# Fitting a nanobody to a Lactobacillales phosphoesterase

The surface that this nanobody covers on its target, a phosphoesterase from Lactobacillales, is mostly helical, with a few loop residues alongside. It offers aromatic rings, leucines, charged side chains and backbone groups available for hydrogen bonding. All structures and binding changes described here are computed predictions, not measurements.

Target sequence: MFVVMSDSHYDRDVVQSIKSKYLNEATAIFHCGDSELPSSDEIWQGITVVAGNCDYDSGYHDFLTQEVEGKKVLITHGHLFYVGLGLDRYSYFAEEKNADIALFGHIHQPVAQKINNILYVNPGSVAQPRGKYDIKMYAIIEIEGEEFKVSYRNLQHEPIPELQFRL

Starting nanobody: QLQLVESGGGLVQPGGSLRLSCEASGFKDGLGYMGWYRQAPGKQRELVAYIVGERLNIYADSVKGRFTISRDNAKNTVYLQMNSLRPEDTAIYYCAKLEETSSGDEIEYWGKGTPVTVSS

Predicted complex (target, then binder):
């Protein structure tokens, strides 16, 4: 299973809590950026992390790809693609990278949808939720045969019942 | 005042080429993040090409290998070189500039468009 968090905005404790919960259980842990922590922070050991628009540390990458459980995962924050205005720019980039899963943040809202056989997931924000769901959250992605199960949890690590998807 | 002015559209035969230009003026950050979109009659406006600063160029699958986006920072101009044109490329082509406000809102600026007709 993949654990995905984003937009923690200086809250190192929440990143540590999620890391500690899942480090021995998850096959990958992702942070989609805007952590506002140094790229050299030891917290990133065992976490794939990228730069957000609030991360000025040149030690971060703007995007990364990683193969996990036979799937190619693309991760970026999304600000370079203006994902708040739509996914068309990011989706063409994900197709060029031959991604199976495309992770992003920036808008602080949960998104789970499939576009041209690529799964797009935004985990929301663990710090500053926006939009319909005023809940600090992160996402869990599970591969079940040819389907993806995407579920969201609050900071007490409890499922958010309205945010469960099979795609 | 903030302006995007497209030029270079016209009538061209199938297999032909056109070069579109978009001059940006009045923007404090220069060209930044810019794209070309098109809208065919009766269709929704769609992305054609997008330039991510100086780093990479992104293309719609329908134009990949035929169209090239480029920039000239000294002229504040973004170009779309369109080769091997097909009738389905017929559309009004729009230049867009994407920005983020000081409050963090993402916004689009659009040109007026330049028509391209690919017809024998």
């Amino acid at each position: 299973m993949f654990v995905v968090m984003s937009d923690s905005h200086y809250d190192r404790d929440v990143v540590q809590s999620i890391k500690s919960k899942y480090l021995n259980e998850a096959t990958a842990i992702f942070h989609c950026g805007d952590s506002e922590l140094p790229s050299s922070d030891e917290i990133w050991q065992g976490i794939t992390v990228v730069a957000g628009n609030c991360d000025y540390d040149s030690g971060y990458h703007d995007f990364l790809t990683q193969e996990v459980e036979g799937k190619k995962v693309l991760i970026t924050h999304g600000h370079l693609f203006y994902v708040g205005l739509g996914l068309d720019r990011y989706s063409y980039f994900a197709e060029e990278k031959n991604a199976d899963i495309a992770l992003f943040g920036h808008i602080h809202q949960p998104v789970a949808q499939k576009i041209n056989n690529i799964l797009y997931v935004n985990p929301g924000s663990v710090a500053q939720p926006r939009g319909k769901y005023d809940i600090k959250m992160y996402a869990i992605i599970e591969i079940e045969g040819e389907e993806f199960k995407v579920s969201y949890r609050n900071l007490q690590h409890e499922p958010i019942p309205e945010l469960q998807f099979r795609l | 005042q903030l302006q995007l002015v497209e030029s270079g559209g016209g009538l061209v035969q199938p297999g032909g080429s056109l070069r579109l230009s978009c001059e940006a003026s009045g923007f404090k950050d220069g060209l930044g993040y810019m794209g070309w979109y098109r809208q065919a009659p009766g269709k929704q406006r769609e992305l054609v090409a997008y330039i991510v600063g100086e780093r990479l160029n992104i293309y719609a699958d329908s134009v990949k290998g035929r169209f090239t986006i480029s920039r000239d920072n000294a002229k504040n101009t973004v170009y779309l070189q369109m080769n091997s044109l097909r009738p389905e490329d017929t559309a009004i082509y729009y230049c867009a500039k994407l920005e983020e406000t000081s409050s963090g809102d993402e916004i689009e600026y659009w040109g007026k468009g330049t028509p391209v007709t690919v017809s024998s």

Numbering runs sequentially along each chain and follows no antibody scheme. At the outset, the binder's framework residues Y37, L47 and A60 lie against a patch formed by target D88, R89 and Y92. Among the three binding loops, CDR1 meets target L80 and Y82, CDR2 reaches from target D62 to F93, and CDR3 covers target Y82, G84, L85 and H106. This design is the first running best.

## Candidate 1

Q: What follows from combining Y50E in CDR2 with E106N and I107R in CDR3?

A: Predicted affinity is far lower, and the binder cannot be placed reliably. Binder Y50 normally hydrogen-bonds to the backbone of target L80, while binder E106 bonds to target H106 and the G84 backbone. Binder I107 only grazes target L85. Disturbing those bonds is a plausible cause, but no single replacement can be blamed.

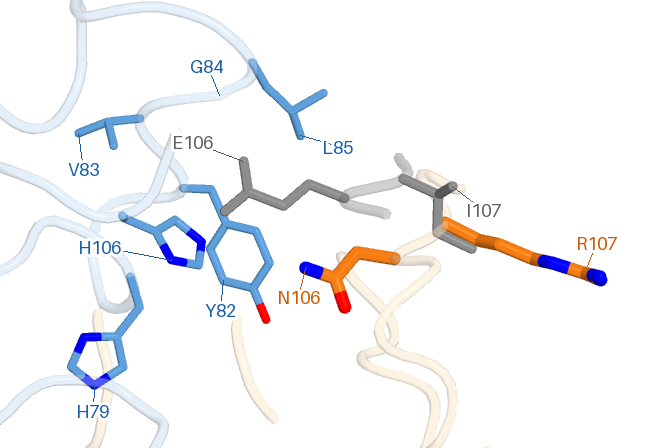
E106N and I107R are laid onto the earlier pose near target G84, L85 and H106, with old side chains gray, new ones orange and target residues blue. Each close-up shows one of several predicted models, with close polar atoms joined by dashes; the discussion ignores those that don't recur across predictions.

## Candidate 2

Q: How does the CDR2 replacement R55K affect the complex?

A: Computed binding holds about level, so the running best stays. Lysine keeps arginine's salt bridge to target D62 but gives up its contact with target L80, which appears to contribute little.

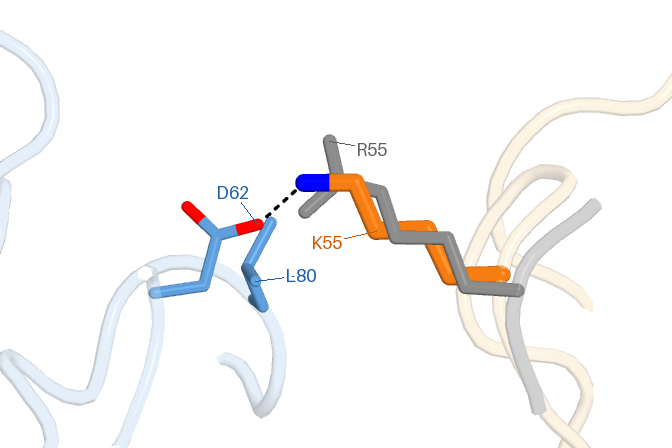
R55K is shown beside target D62 and L80.

## Candidate 3

Q: What happens with Y50A and I58M in CDR2, plus E106H in CDR3?

A: The modelled interface deteriorates sharply, leaving no trustworthy arrangement of the two proteins. Alanine cannot reproduce tyrosine's bond to target L80 or its contact with R89, and histidine lacks glutamate's negative charge. Methionine replaces an isoleucine nestled against target F81, Y92 and F93. The three effects cannot be separated.

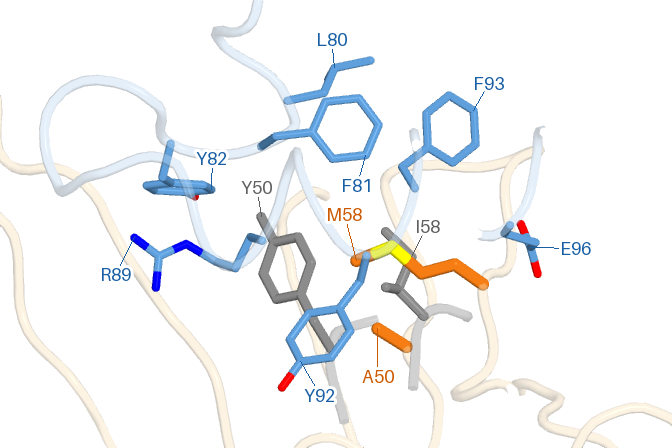
I58M and Y50A appear with target L80, F81, R89, Y92 and F93.

## Candidate 4

Q: How does the binder fare with R55E and L56Y in CDR2 and I107L in CDR3?

A: Predicted affinity is essentially unchanged, and none of the three is kept. Binder position 55 loses its salt bridge to target D62, and binder L98 loses its backbone bond to target Y82. Meanwhile, binder Y56 meets target F63, binder V52 meets target F81, and position 107 still just brushes target L85. Either gains offset losses or the lost contacts matter little.

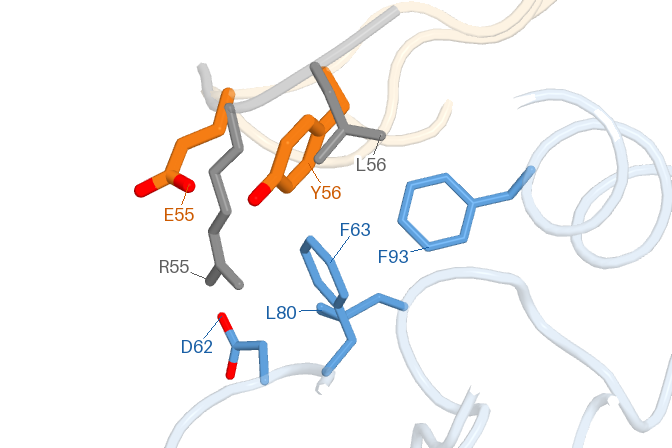
L56Y and R55E are drawn with target D62, F63, L80 and F93.

## Candidate 5

Q: What does L56V do in CDR2?

A: It is computed to be unfavorable and is dropped. Leucine only skims target F93, whereas valine rests against it, and binder V52 gains a contact with target F81. These added contacts do not explain the decline.

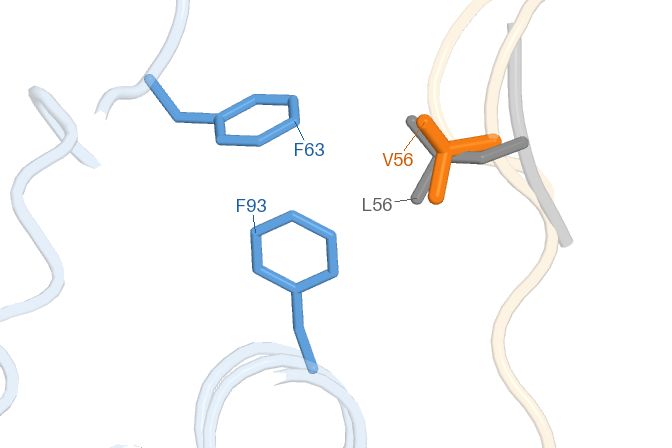
L56V is shown near target F63 and F93.

## Candidate 6

Q: What is the effect of Y33N in CDR1?

A: The modelled interface is about as good as before, and Y33 stays. Tyrosine lies against target L80 and Y82. Asparagine leaves L80 but keeps the Y82 contact and adds a hydrogen bond to it, while binder L47 gains a backbone bond to target Y92. Polar contacts may compensate for the missing ring.

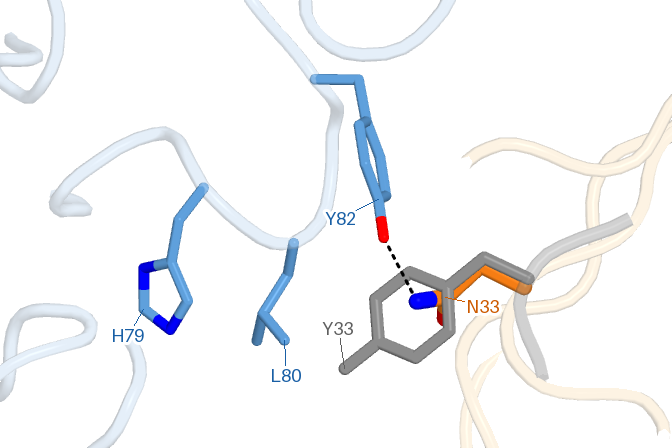
Y33N appears alongside target H79, L80 and Y82.

## Candidate 7

Q: How does the complex respond to E106V in CDR3?

A: Computed binding goes down steeply, and the binder's placement becomes uncertain. Glutamate lies along target Y82 and L85 and hydrogen-bonds to target H106 and the G84 backbone. Valine's short, branched side chain cannot form such bonds. Because this replacement comes alone, it marks binder E106 as a likely anchor.

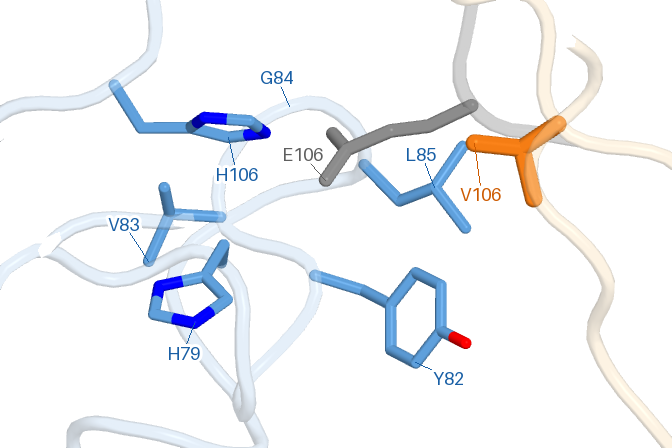
E106V is drawn among target Y82, G84, L85 and H106.

## Candidate 8

Q: What comes of Y50K and R55P in CDR2 together with L98F in CDR3?

A: The combination is predicted to destabilize the complex severely, with no dependable binding geometry. Lysine puts a positive charge where tyrosine touched target R89, and proline removes the bridge to target D62 and may distort the loop. Phenylalanine enlarges a side chain next to target Y82 and R89. Which change does the damage is unresolved.

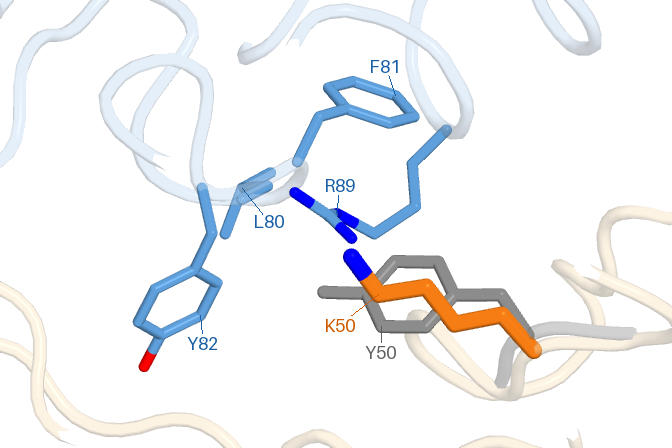
Y50K is overlaid on the earlier pose near target L80, F81, Y82 and R89.

## Candidate 9

Q: What does the CDR3 replacement E100Y do?

A: The modelled interface improves, making this the running best. Glutamate hardly reaches target N53, Y82 and H106. Tyrosine settles against target H79, Y82 and H106, hydrogen-bonding to H106 and the H79 backbone, so it seems to fill an underused site. Elsewhere, binder L47 gains a backbone bond to target Y92 and binder E106 contacts target G84 more closely, while binder I58 leaves target F81.

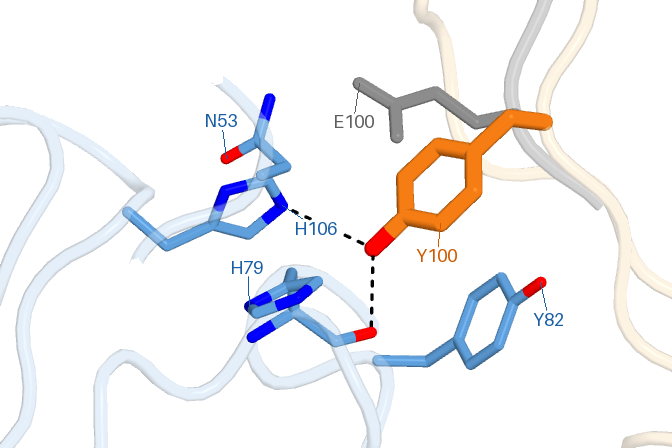
E100Y is shown with target N53, H79, Y82 and H106.

## Candidate 10

Q: What happens when N57T in CDR2 accompanies Y100E and E106D in CDR3?

A: Predicted affinity is lower, so the running best keeps Y100. Returning to glutamate trades the ring's contacts for a hydrogen bond to target N53, which probably contributes to the decline. Binder D106 still bonds to the target G84 backbone, but no longer to that of L85, and it reaches target H106. Binder position 57 loses only a faint contact with target E96.

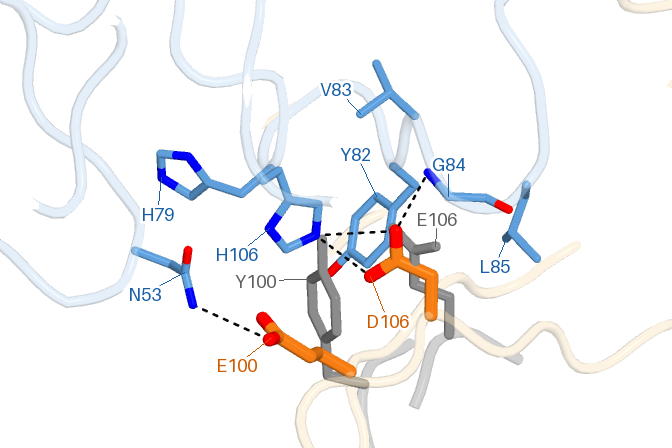
E106D and Y100E appear with target N53, H79, Y82, G84, L85 and H106.

## Candidate 11

Q: How does E106D fare by itself?

A: It is computed to be strongly unfavorable. Aspartate keeps the charge but is one carbon shorter. It bonds to target G84 and H106, yet loses the Y82 contact and the L85 backbone bond. Binder Y33 and L47 also lose contacts with target L80 and D88, respectively, suggesting that the binder shifts. Why the penalty is milder in candidate 10 is unclear.

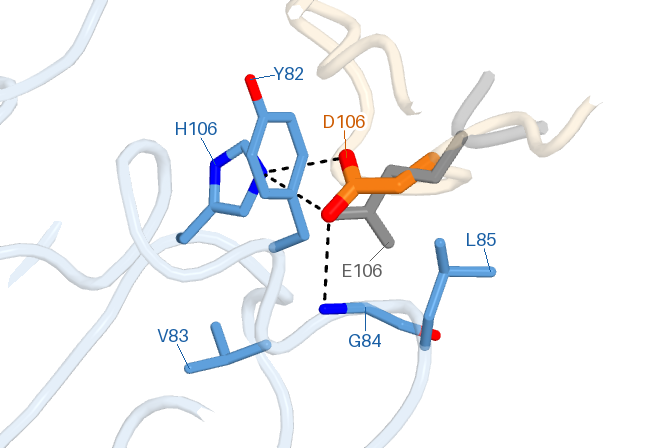
E106D is drawn beside target Y82, G84, L85 and H106.

## Candidate 12

Q: How does L98F fare by itself?

A: Computed binding goes up, and F98 joins Y100 in the running best. Phenylalanine preserves leucine's backbone bond to target Y82 and its contacts with Y82 and R89, and also reaches target L85. The larger ring probably fills this space more completely. Binder Y37 gains a hydrogen bond to target D88, and binder Y50 meets target F81. In hindsight, Y50K or R55P is the likelier problem in candidate 8.

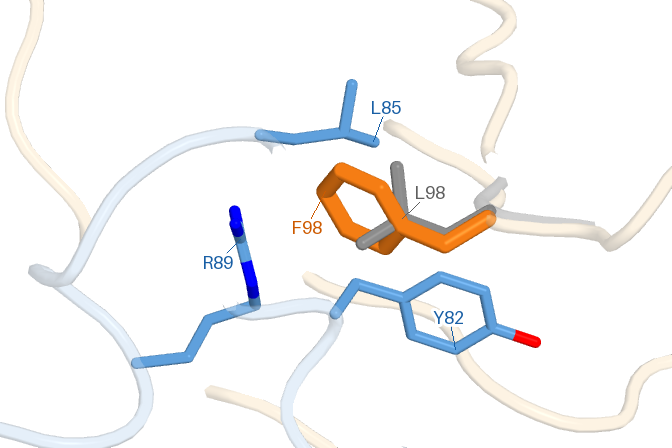
L98F is shown among target Y82, L85 and R89.

## Candidate 13

Q: With binder F98 in place, what is the effect of E106D?

A: The modelled interface deteriorates greatly, and E106 stays. Aspartate keeps the same partners as glutamate, but binder Y100 loses its hydrogen bonds to target H79 and H106, and binder L47 loses its bond to target Y92. The shorter side chain may hold its site only by pulling other residues out of position.

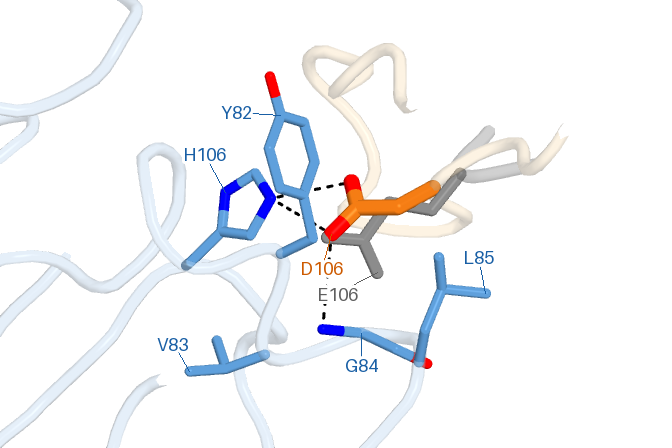
E106D appears next to target Y82, V83, G84, L85 and H106.

## Candidate 14

Q: What results from R55I and I58L in CDR2 combined with Y100L in CDR3?

A: They are predicted to stabilize the complex, and all three enter the running best. Binder L58 touches target F81, Y92 and F93, where isoleucine most recently touched R89 and F93. Binder I55 contacts target D62 without a salt bridge, and binder L100 rests against target N53 and H79 without tyrosine's hydrogen bonds.

In addition, binder K64 pairs with target E96, binder E106 bonds to the target V83 backbone, and binder E108 regains contact with target L85. A better nonpolar fit is plausible, but the credit belongs to the set.

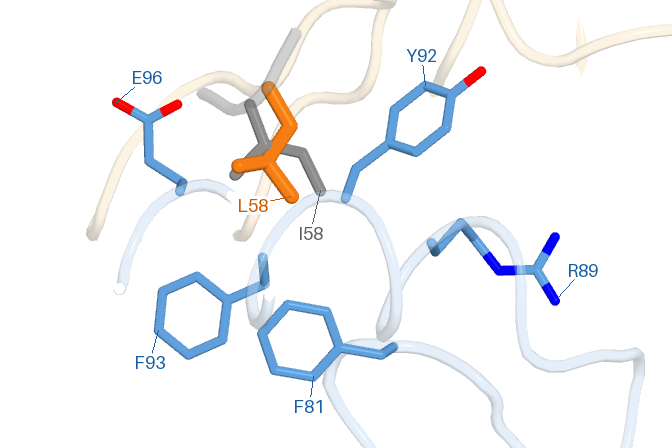
I58L is drawn with target F81, R89, Y92, F93 and E96.

## Candidate 15

Q: What does E106Y do in CDR3?

A: Predicted affinity is much lower, and the replacement is discarded. Tyrosine still bonds to target G84 and H106 but loses glutamate's bonds to the V83 and L85 backbone. Binder Y50 and L100 also lose contacts with target F81 and N53, respectively. A hydroxyl on a bulky ring probably cannot match a carboxylate that accepts several backbone bonds at once.

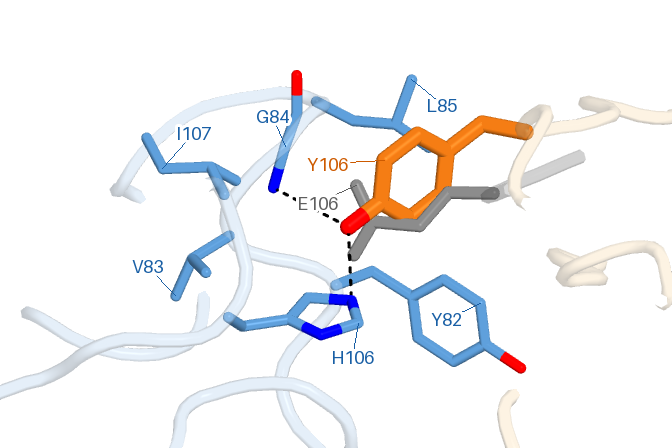
E106Y is shown against target Y82, V83, G84, L85 and H106.

## Candidate 16

Q: What happens with Y33N, L58K and E106Y, one in each loop?

A: Computed binding drops heavily, and no reliable placement emerges. E106Y is already costly alone, and L58K brings a charge to the aromatic patch of target F81, Y92 and F93. Y33N, neutral earlier, removes a ring beside target L80 and Y82. Their individual shares are unknown.

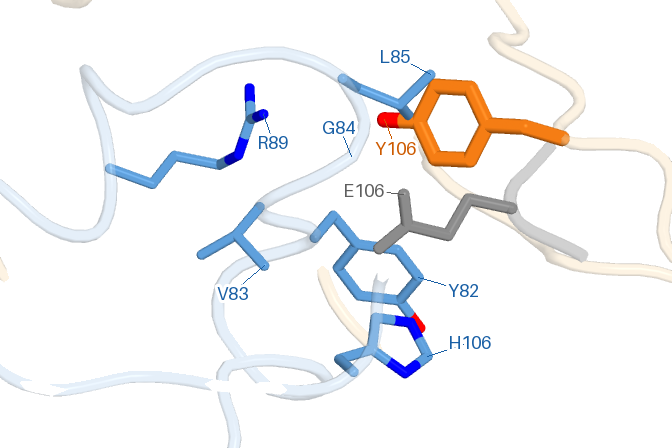
E106Y is superimposed on the earlier pose near target Y82, G84, L85, R89 and H106.

## What this target wants from a binder

The overall best is candidate 14, which differs from the start by R55I, I58L, L98F and E100L. Its interface is modelled with confidence, and its predicted binding is far better than the starting design's.

Final sequence: QLQLVESGGGLVQPGGSLRLSCEASGFKDGLGYMGWYRQAPGKQRELVAYIVGEILNLYADSVKGRFTISRDNAKNTVYLQMNSLRPEDTAIYYCAKFELTSSGDEIEYWGKGTPVTVSS

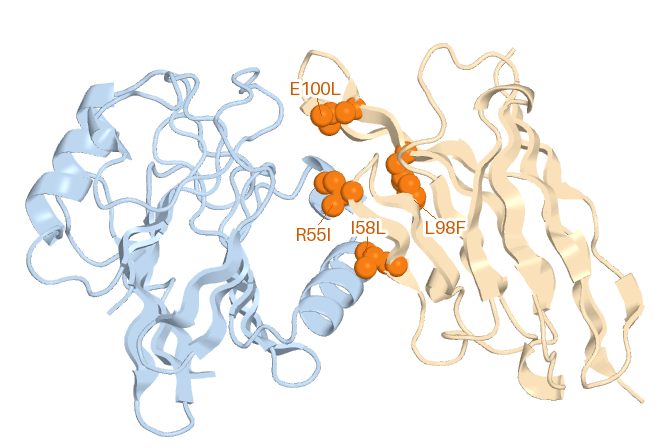
The final complex shows the target in pale blue and the binder in pale orange, with side chains that differ from the start as orange spheres.

Above all, the predictions favor glutamate at binder position 106, bonded to target H106 and the backbone from V83 to L85. They also favor phenylalanine at binder 98, against target Y82, L85 and R89, and tyrosine or leucine at binder 100, near target H79. Binder L58 appears to suit the aromatic patch, although it, L100 and I55 are supported only as a group.

Binder Y50 seems worth keeping, though it is never replaced alone. Framework residues Y37 and L47 hold the patch around target R89 but are untested. Binder positions 33 and 55 are more tolerant, and the salt bridge to target D62 appears dispensable.

The predictions argue against valine at binder 56 and, less certainly, charges at 50 or 58. Most clearly, they disfavor replacing binder E106, even with the closely related aspartate.